Interviewer: What chemical problem does this site pose for a binder? The target is a type II toxin-antitoxin system RelE/ParE family toxin from Algoriphagus, and the binder is a nanobody.

Designer: The surface is mostly helical and mixes three characters. Acidic side chains, basic side chains and greasy patches sit close together, so a binder has to match charge with opposite charge while still covering the oily parts. A side chain that suits one spot can be wrong a few ångströms away.

Interviewer: These are the sequences, with residues counted straight along each chain rather than by an antibody numbering scheme.

Target: MASEYDVTWTDFAEKQLDMIFDYYLLEAGHGIARKIVLNLIRKVEILKSFPETGQIEHLLPDEFRYLVEGNYKILYFIDSKSVVVIDVFDTRRNHTGIKRALE

Starting nanobody: EVQLQASGGGLVQPGGSLRLSCAASGITGRIFQMSWYRQAPGKQREVVATILISGRTYYQDSVEGRFTISRDMAKNTVYLQMNSLKPEDTAVYFCNAIVLNPDPNDYWGQGTQVTVSS

The predicted pose of the binder on its target:
């Protein structure tokens, strides 16, 4: 089997994923934490064949795109034949201060 | 292709020790986490221990203090040191890896039998 694009993760994105697992492990147990993380990891698999599937991130330069999985954005860019995942974050938690101010 | 090979099972007396190994091959990228699961006859497969890419570990309550998960990152190998074994630990033990790249997915090894009996 030949892969069209390689999917790689930056150290920062790996750390973000680790923190997500740890959060859900504490909040909901191992099974749910594993499911959440695996869903995020599997979501990026489509980028091997269809790297431009993600929406353009309008707040960043045009080469940055994102996928959505549950409450998470998966931020990436395309470099030659590589997709580079650079961040995974919960849009609700990352904007909690702003959301509270606007309530 | 990613393959996991579990080994180290066997027959042991209660109170004894075993060390399981699981070597991952075909990995050209990163492993996010490796875990040991077990399945006793007539029971559901359950997680026993997990080690994350950060080195953080998690243990099922029934084995905490008796089992230790560790890894050798250079060899993509995870270990389970099982001490103070009880008949209740009798099961087929499976290793699992969640891989970030090049083929992002989870992978399962073949089981290794652990039997704790007098």

Designer: The structures and the outcomes we discuss are all computed, and only experiments could confirm them.

Interviewer: The starting design is the first parent sequence. The opening trial pairs S35K in CDR1 with I53Y in CDR2. What happens?

Designer: The pair is predicted to diminish binding by a large margin. S35 has only slight contact with the target's H30, while K35 packs on it and hydrogen-bonds to it. I53 lies lightly against the target's E14 and D18; Y53 packs on E14 and adds a hydrogen bond to D11. Those gains don't explain the drop. Elsewhere, the binder's T50 and Y58 lose their contacts with H30, which may be part of the cost. The parent sequence stays.

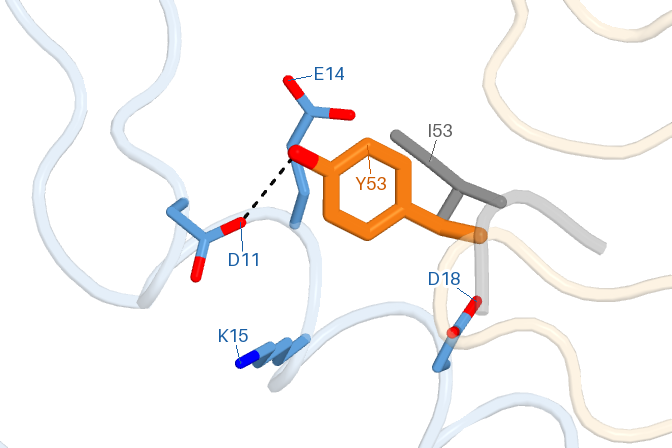
I53Y near target residues D11, E14, K15 and D18, with the old side chain in gray, the new one in orange and the target in blue. Throughout, dashed lines are the polar contacts of just the one model drawn; only those that persist from model to model count as bonds in the text.

Interviewer: Next, F32I in CDR1 with L52F in CDR2, on the same parent.

Designer: Predicted binding is far weaker. F32 packs on L17 and D18 of the target, but I32 has only faint contact with L17 and V37. F52 covers D18 and F21, just as L52 does. The contacts therefore point towards position 32, where the smaller, non-aromatic side chain probably covers less surface, though the trial doesn't separate the two swaps.

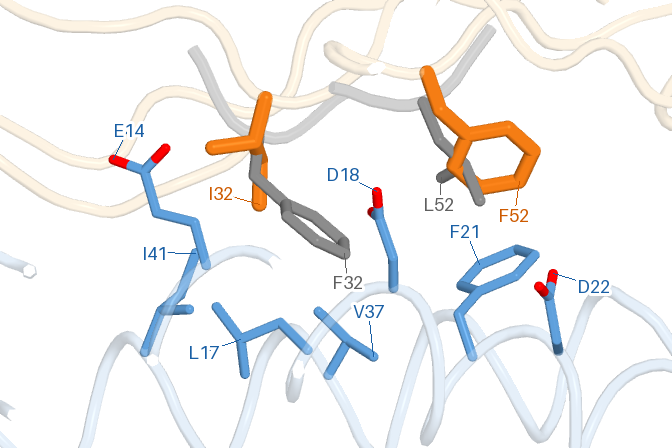
F32I and L52F beside target residues E14, L17, D18, F21, D22, V37 and I41.

Interviewer: Then I53R in CDR2 and L100K in CDR3. Both put a positive charge near E14.

Designer: Together they are predicted to bind more weakly than the parent sequence. Both new side chains do form salt bridges with the target's E14. But L100 packs on W9, E14, L17 and I41, and K100 keeps only the packing on I41. A likely reason is that a charged lysine is a poor substitute for leucine in a largely greasy pocket.

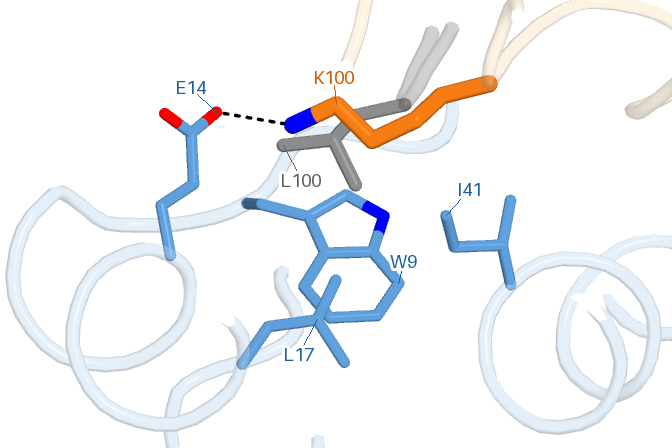
L100K among target residues W9, E14, L17 and I41.

Interviewer: The following trial keeps that parent and makes S35Q in CDR1 and N105L in CDR3.

Designer: Predicted binding is weaker again. Q35 gains a hydrogen bond to the target's H30, and L105 packs on I41, R42 and E45, where N105 makes only slight contact with I41 and E45. More contact comes with a worse result, and the contacts don't say why.

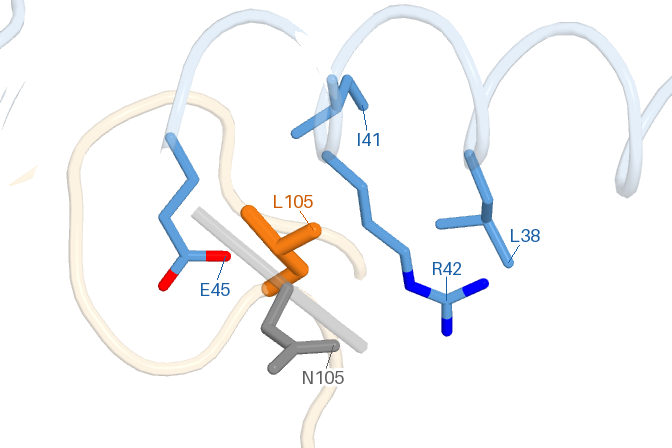
N105L near target residues L38, I41, R42 and E45.

Interviewer: S35Q returns, now with P104M in CDR3.

Designer: This one is predicted to bind about as tightly as the parent sequence, which is kept. Q35 makes the same hydrogen bond to H30. P104 has little contact to lose, and M104 finds no lasting partner on the target. Since S35Q is tolerated here, N105L becomes the likelier culprit in the previous trial, though that remains an inference.

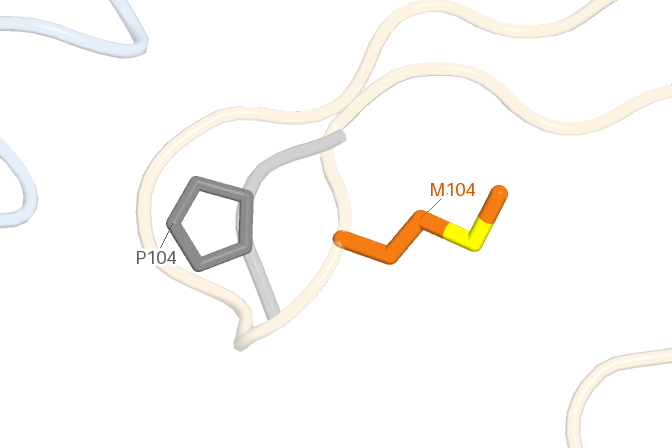
P104M, with the old binder laid onto the new pose and no target residue close enough to be drawn.

Interviewer: Two CDR3 swaps next, I98L and N101V.

Designer: Predicted binding is essentially unchanged, so neither swap is carried forward. L98 packs on the target's L38 as I98 does, which is plausible for two greasy side chains of the same size. N101 packs on T8, while V101 packs on the neighbouring V7.

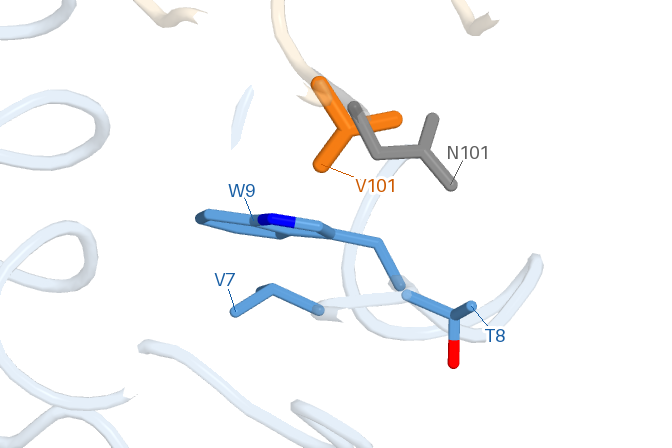
N101V near target residues V7, T8 and W9.

Interviewer: N101Y and D106F, also in CDR3, still on the starting design?

Designer: Yes, and the pair is predicted to diminish binding severely. Y101 keeps the packing on T8 and adds W9. D106 forms salt bridges with the target's R34 and R42 and packs on L38; F106 packs on R34 and L38 but has no charge to offer. Losing that acid is the probable cost, although the swaps come as a pair.

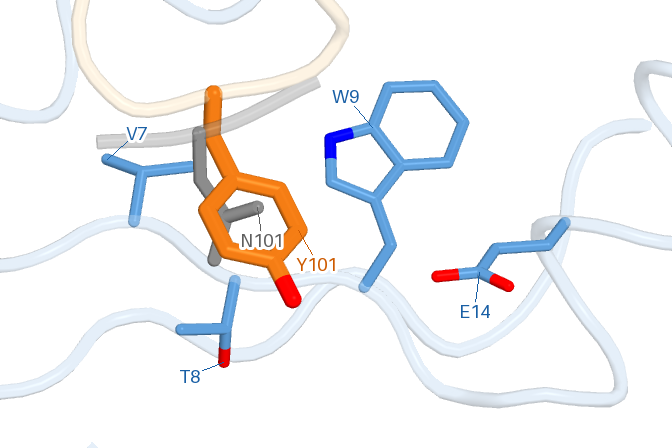
N101Y near target residues V7, T8, W9 and E14.

Interviewer: Now CDR2, with R56N and Y58N together.

Designer: Here predicted binding is stronger, and both swaps enter the parent sequence. The contacts don't explain it. R56 has a salt bridge with the target's D22, and N56 has a hydrogen bond in its place. Y58 packs on L25 and H30, and N58 keeps only L25. In CDR3, the backbone of P102 gains a hydrogen bond to K48, but that can't be credited to either swap.

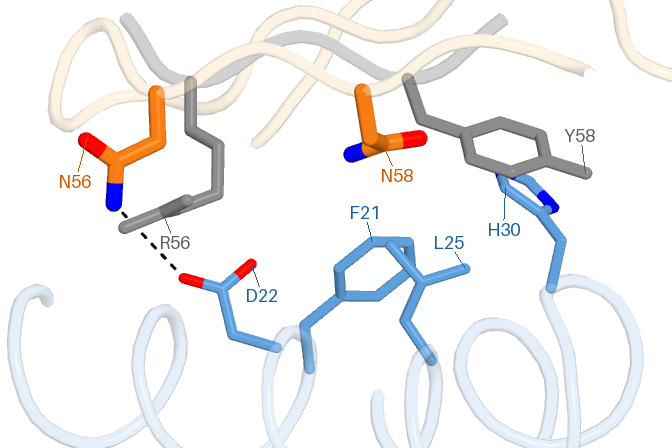
R56N and Y58N near target residues F21, D22, L25 and H30.

Interviewer: On that new parent, N101L and D106N.

Designer: The result is much weaker predicted binding. The side chain of N101 hydrogen-bonds to the backbone of the target's V7, whereas L101 packs on V7. N106 is close in size to D106 but neutral, and it keeps one hydrogen bond to R34 in place of salt bridges with R34 and R42. The missing negative charge is again the likeliest reason, with the same caveat about paired swaps.

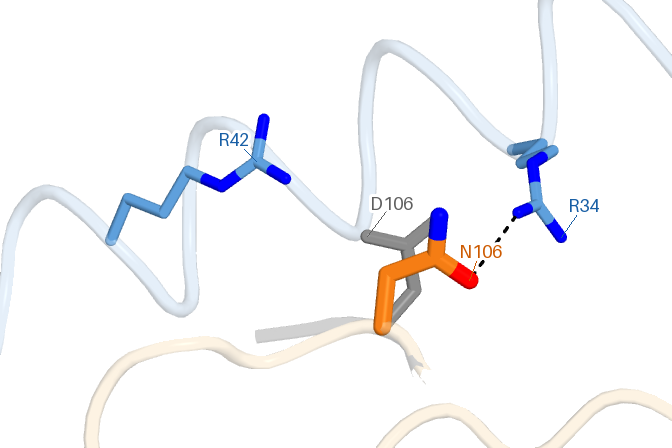
D106N near target residues R34 and R42.

Interviewer: F32Y in CDR1 and S54K in CDR2?

Designer: They leave predicted binding about level, and the parent sequence stands. In this parent, F32 packs on L17, D18, F21, V37 and I41 of the target. Y32 keeps L17, V37 and I41, and its side chain hydrogen-bonds to D18 and to the backbone of L17. K54 trades the serine side chain's hydrogen bond to D18 for salt bridges with D11 and E14. Against that, the binder's N96 loses its hydrogen bond to R34 and I98 its packing on L38, so gains and losses may cancel.

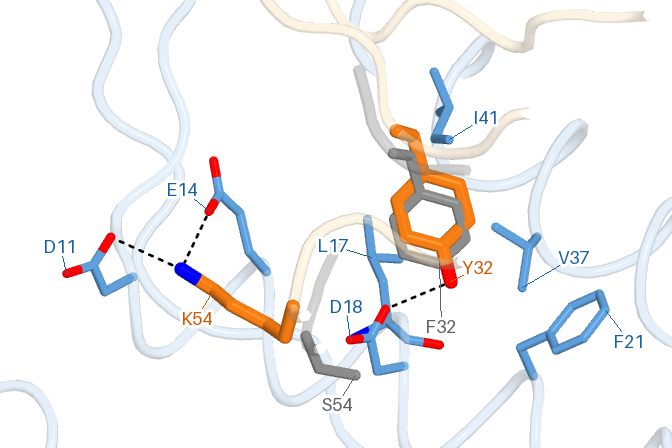
F32Y and S54K among target residues D11, E14, L17, D18, F21, V37 and I41.

Interviewer: Position 32 again: F32N, this time with T50S in CDR2.

Designer: The pair is predicted to bind more weakly. N32 holds on to I41 alone out of F32's five partners, while S50 keeps T50's hydrogen bond to the target's H30. The small polar asparagine probably can't replace the aromatic ring on this greasy surface.

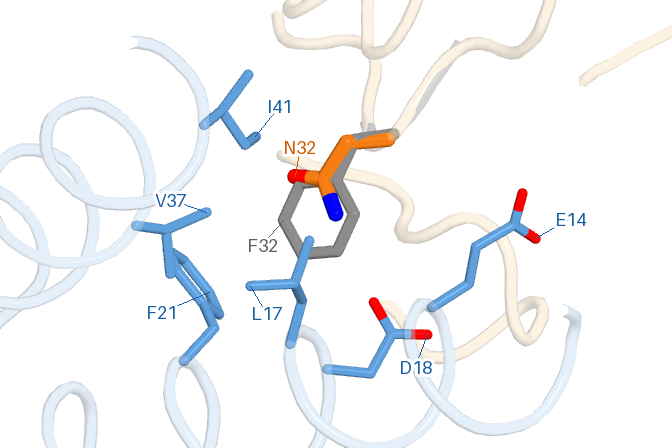
F32N near target residues E14, L17, D18, F21, V37 and I41.

Interviewer: And F32I with T50Y?

Designer: Predicted binding falls a long way. The modelled pose is too uncertain to read contacts from, so what I32 and Y50 touch is unknown. This is the second pair containing F32I to do very badly, which fits a need for an aromatic ring at 32, but T50Y may contribute.

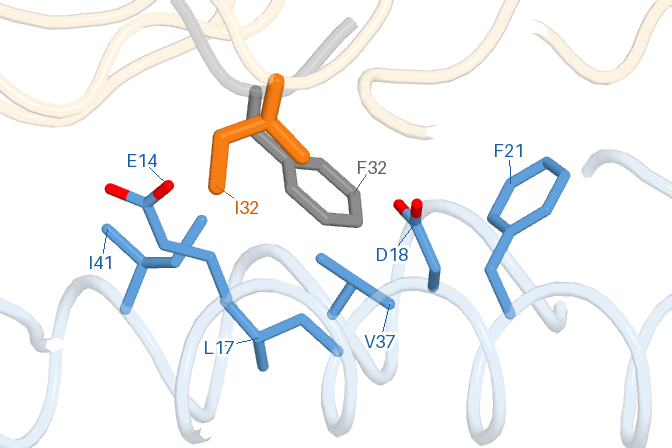
F32I beside target residues E14, L17, D18, F21, V37 and I41.

Interviewer: The parent still carries R56N and Y58N. Next come Q33M in CDR1 and P104R in CDR3.

Designer: This pair is predicted to boost binding, and both swaps join the parent sequence. Q33 packs on the target's F21; M33 packs on F21 and R34. R104 settles on no target residue, and P104's packing on I41 and E45 is gone. The contacts favor M33 as the source, since a longer, greasier side chain suits F21, but the swaps aren't tested apart.

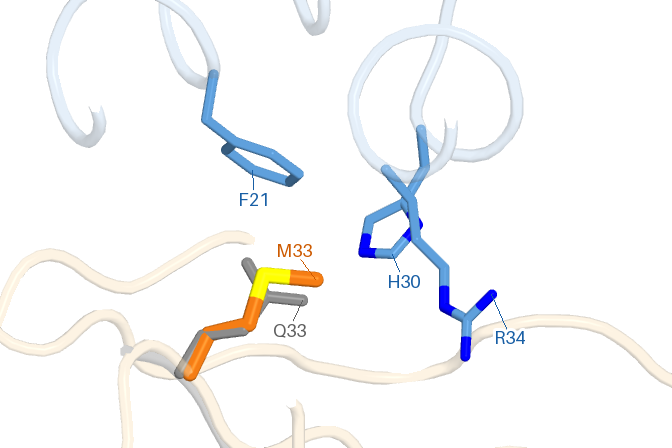
Q33M near target residues F21, H30 and R34.

Interviewer: Two CDR2 swaps on that parent, S54A and N58D.

Designer: Predicted binding is weaker. S54 hydrogen-bonds to the target's D18 through both its side chain and its backbone, and A54 can keep only the backbone one. D58 packs on L25 just as N58 does. The lost side-chain hydrogen bond is one plausible cost, though a new negative charge at 58 may matter too.

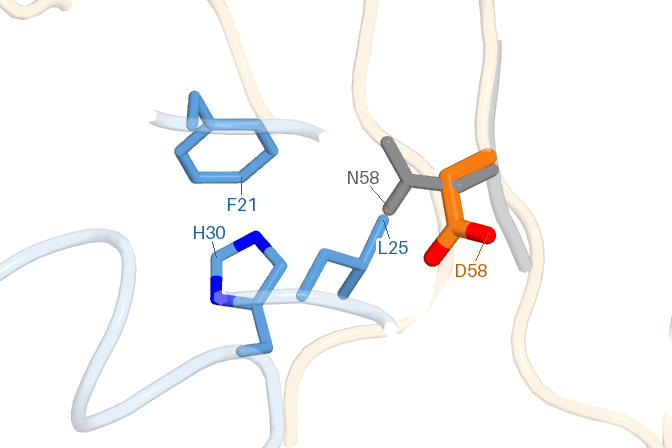
N58D near target residues F21, L25 and H30.

Interviewer: Then a charge reversal at two CDR3 positions, R104E and D106K.

Designer: The double swap is predicted to bind more weakly. E104 gains a salt bridge with the target's R42, where R104 has no steady partner. K106, however, loses D106's salt bridge with R34 and its packing on L38, and touches nothing reliably. A positive side chain facing arginines probably suffers repulsion, and the new bridge at 104 doesn't make up for it.

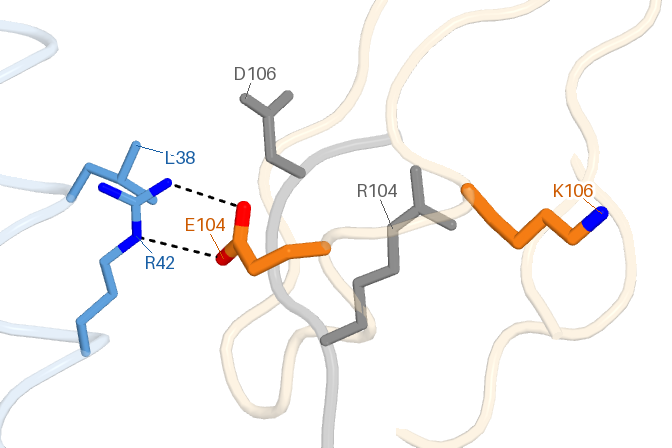
R104E and D106K, with the old binder laid onto the new pose, near target residues L38 and R42.

Interviewer: L52R in CDR2 with P102Q in CDR3?

Designer: Predicted binding is stronger, so both swaps are carried forward. L52 packs on the target's D18 and F21. R52 does the same, adds D22, and forms salt bridges with both aspartates. P102 packs on K48, while Q102 hydrogen-bonds to it through its backbone. Some contacts disappear, including N56's hydrogen bond to D22 and D103's salt bridge with K48. Positive charge meeting two acids is the likeliest benefit, though P102Q may share in it.

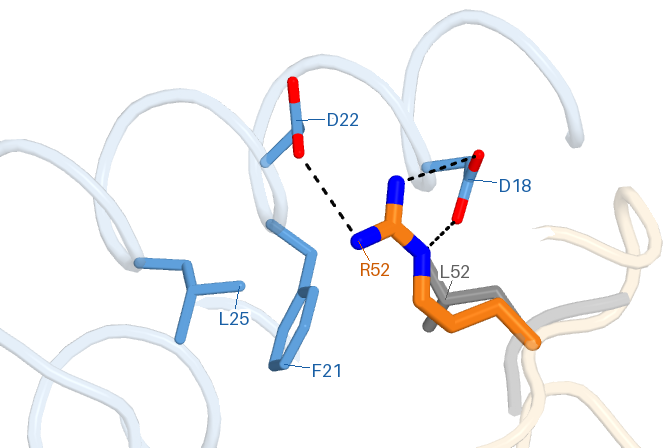
L52R near target residues D18, F21, D22 and L25.

Interviewer: With those in the parent, I98D and N105W in CDR3.

Designer: They are predicted to diminish binding. D98 gains a salt bridge with the target's R34 and still packs on L38. N105 packs on I41 and E45 and hydrogen-bonds to E45; W105 packs on L38 and R42 instead. Tryptophan's bulk may be what costs the contacts at I41 and E45, but the pair doesn't show which swap does more harm.

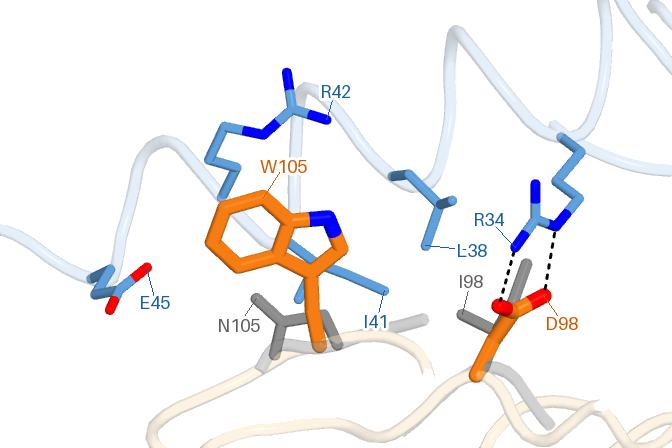
I98D and N105W near target residues R34, L38, I41, R42 and E45.

Interviewer: And R52N in CDR2 with D106G in CDR3?

Designer: Predicted binding is far weaker. N52 packs only on the target's D18, without R52's salt bridges to D18 and D22, and G106 has no side chain to reach R34 or L38. The trial removes charge pairing at both positions, which probably explains much of the drop, but it can't divide the blame.

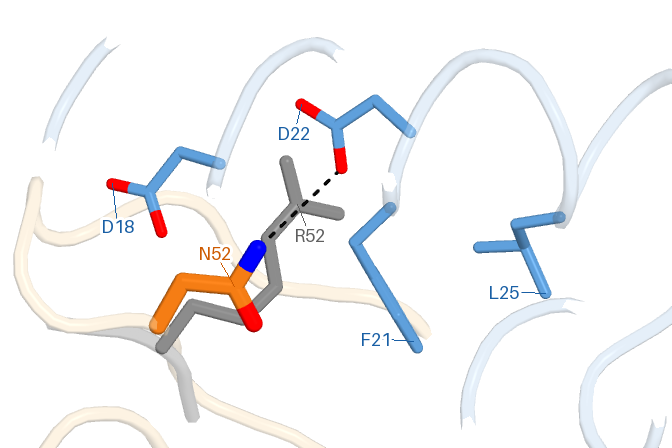
R52N near target residues D18, F21, D22 and L25.

Interviewer: Which design ends up as the overall best?

Designer: The parent sequence of that last trial, which carries Q33M, L52R, R56N, Y58N, P102Q and P104R. It is predicted to bind far more tightly than the starting design, and its modelled interface is confident.

Best design: EVQLQASGGGLVQPGGSLRLSCAASGITGRIFMMSWYRQAPGKQREVVATIRISGNTNYQDSVEGRFTISRDMAKNTVYLQMNSLKPEDTAVYFCNAIVLNQDRNDYWGQGTQVTVSS

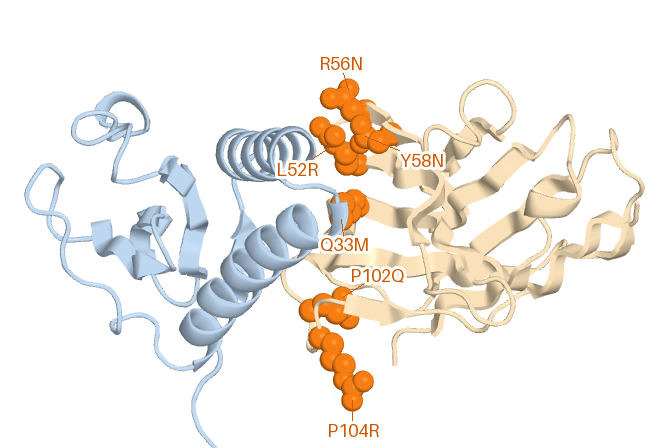
The whole final complex, with the target in pale blue, the binder in pale orange and the side chains that differ from the start as orange spheres.

Interviewer: So what does this target want from a binder?

Designer: The predictions favor opposite charges at two places. Position 106 wants an acid facing the target's R34: phenylalanine, asparagine, lysine and glycine all appear in losing pairs. Position 52 does best with arginine, which reaches D18 and D22.

Between those charges, the binder needs greasy cover. Position 32 favors an aromatic side chain; tyrosine holds level, while isoleucine and asparagine come with losses. Methionine at 33 suits F21, leucine at 100 suits the pocket around W9 and I41, and position 98 accepts isoleucine or leucine against L38.

Smaller polar side chains also have a place. Serine at 54 pairs with D18, and asparagine fits at 56, 58 and 105, although the contacts don't explain the gain at 56 and 58. Position 104 looks tolerant, as proline, methionine and arginine all do acceptably there.

What to avoid is a lysine facing R34, a charge in place of the leucine at 100, and bulky or greasy replacements at 105. Extra contacts alone are a poor guide, since several losing pairs gain them. Almost every swap is tested with a partner, so these are leanings to check one position at a time.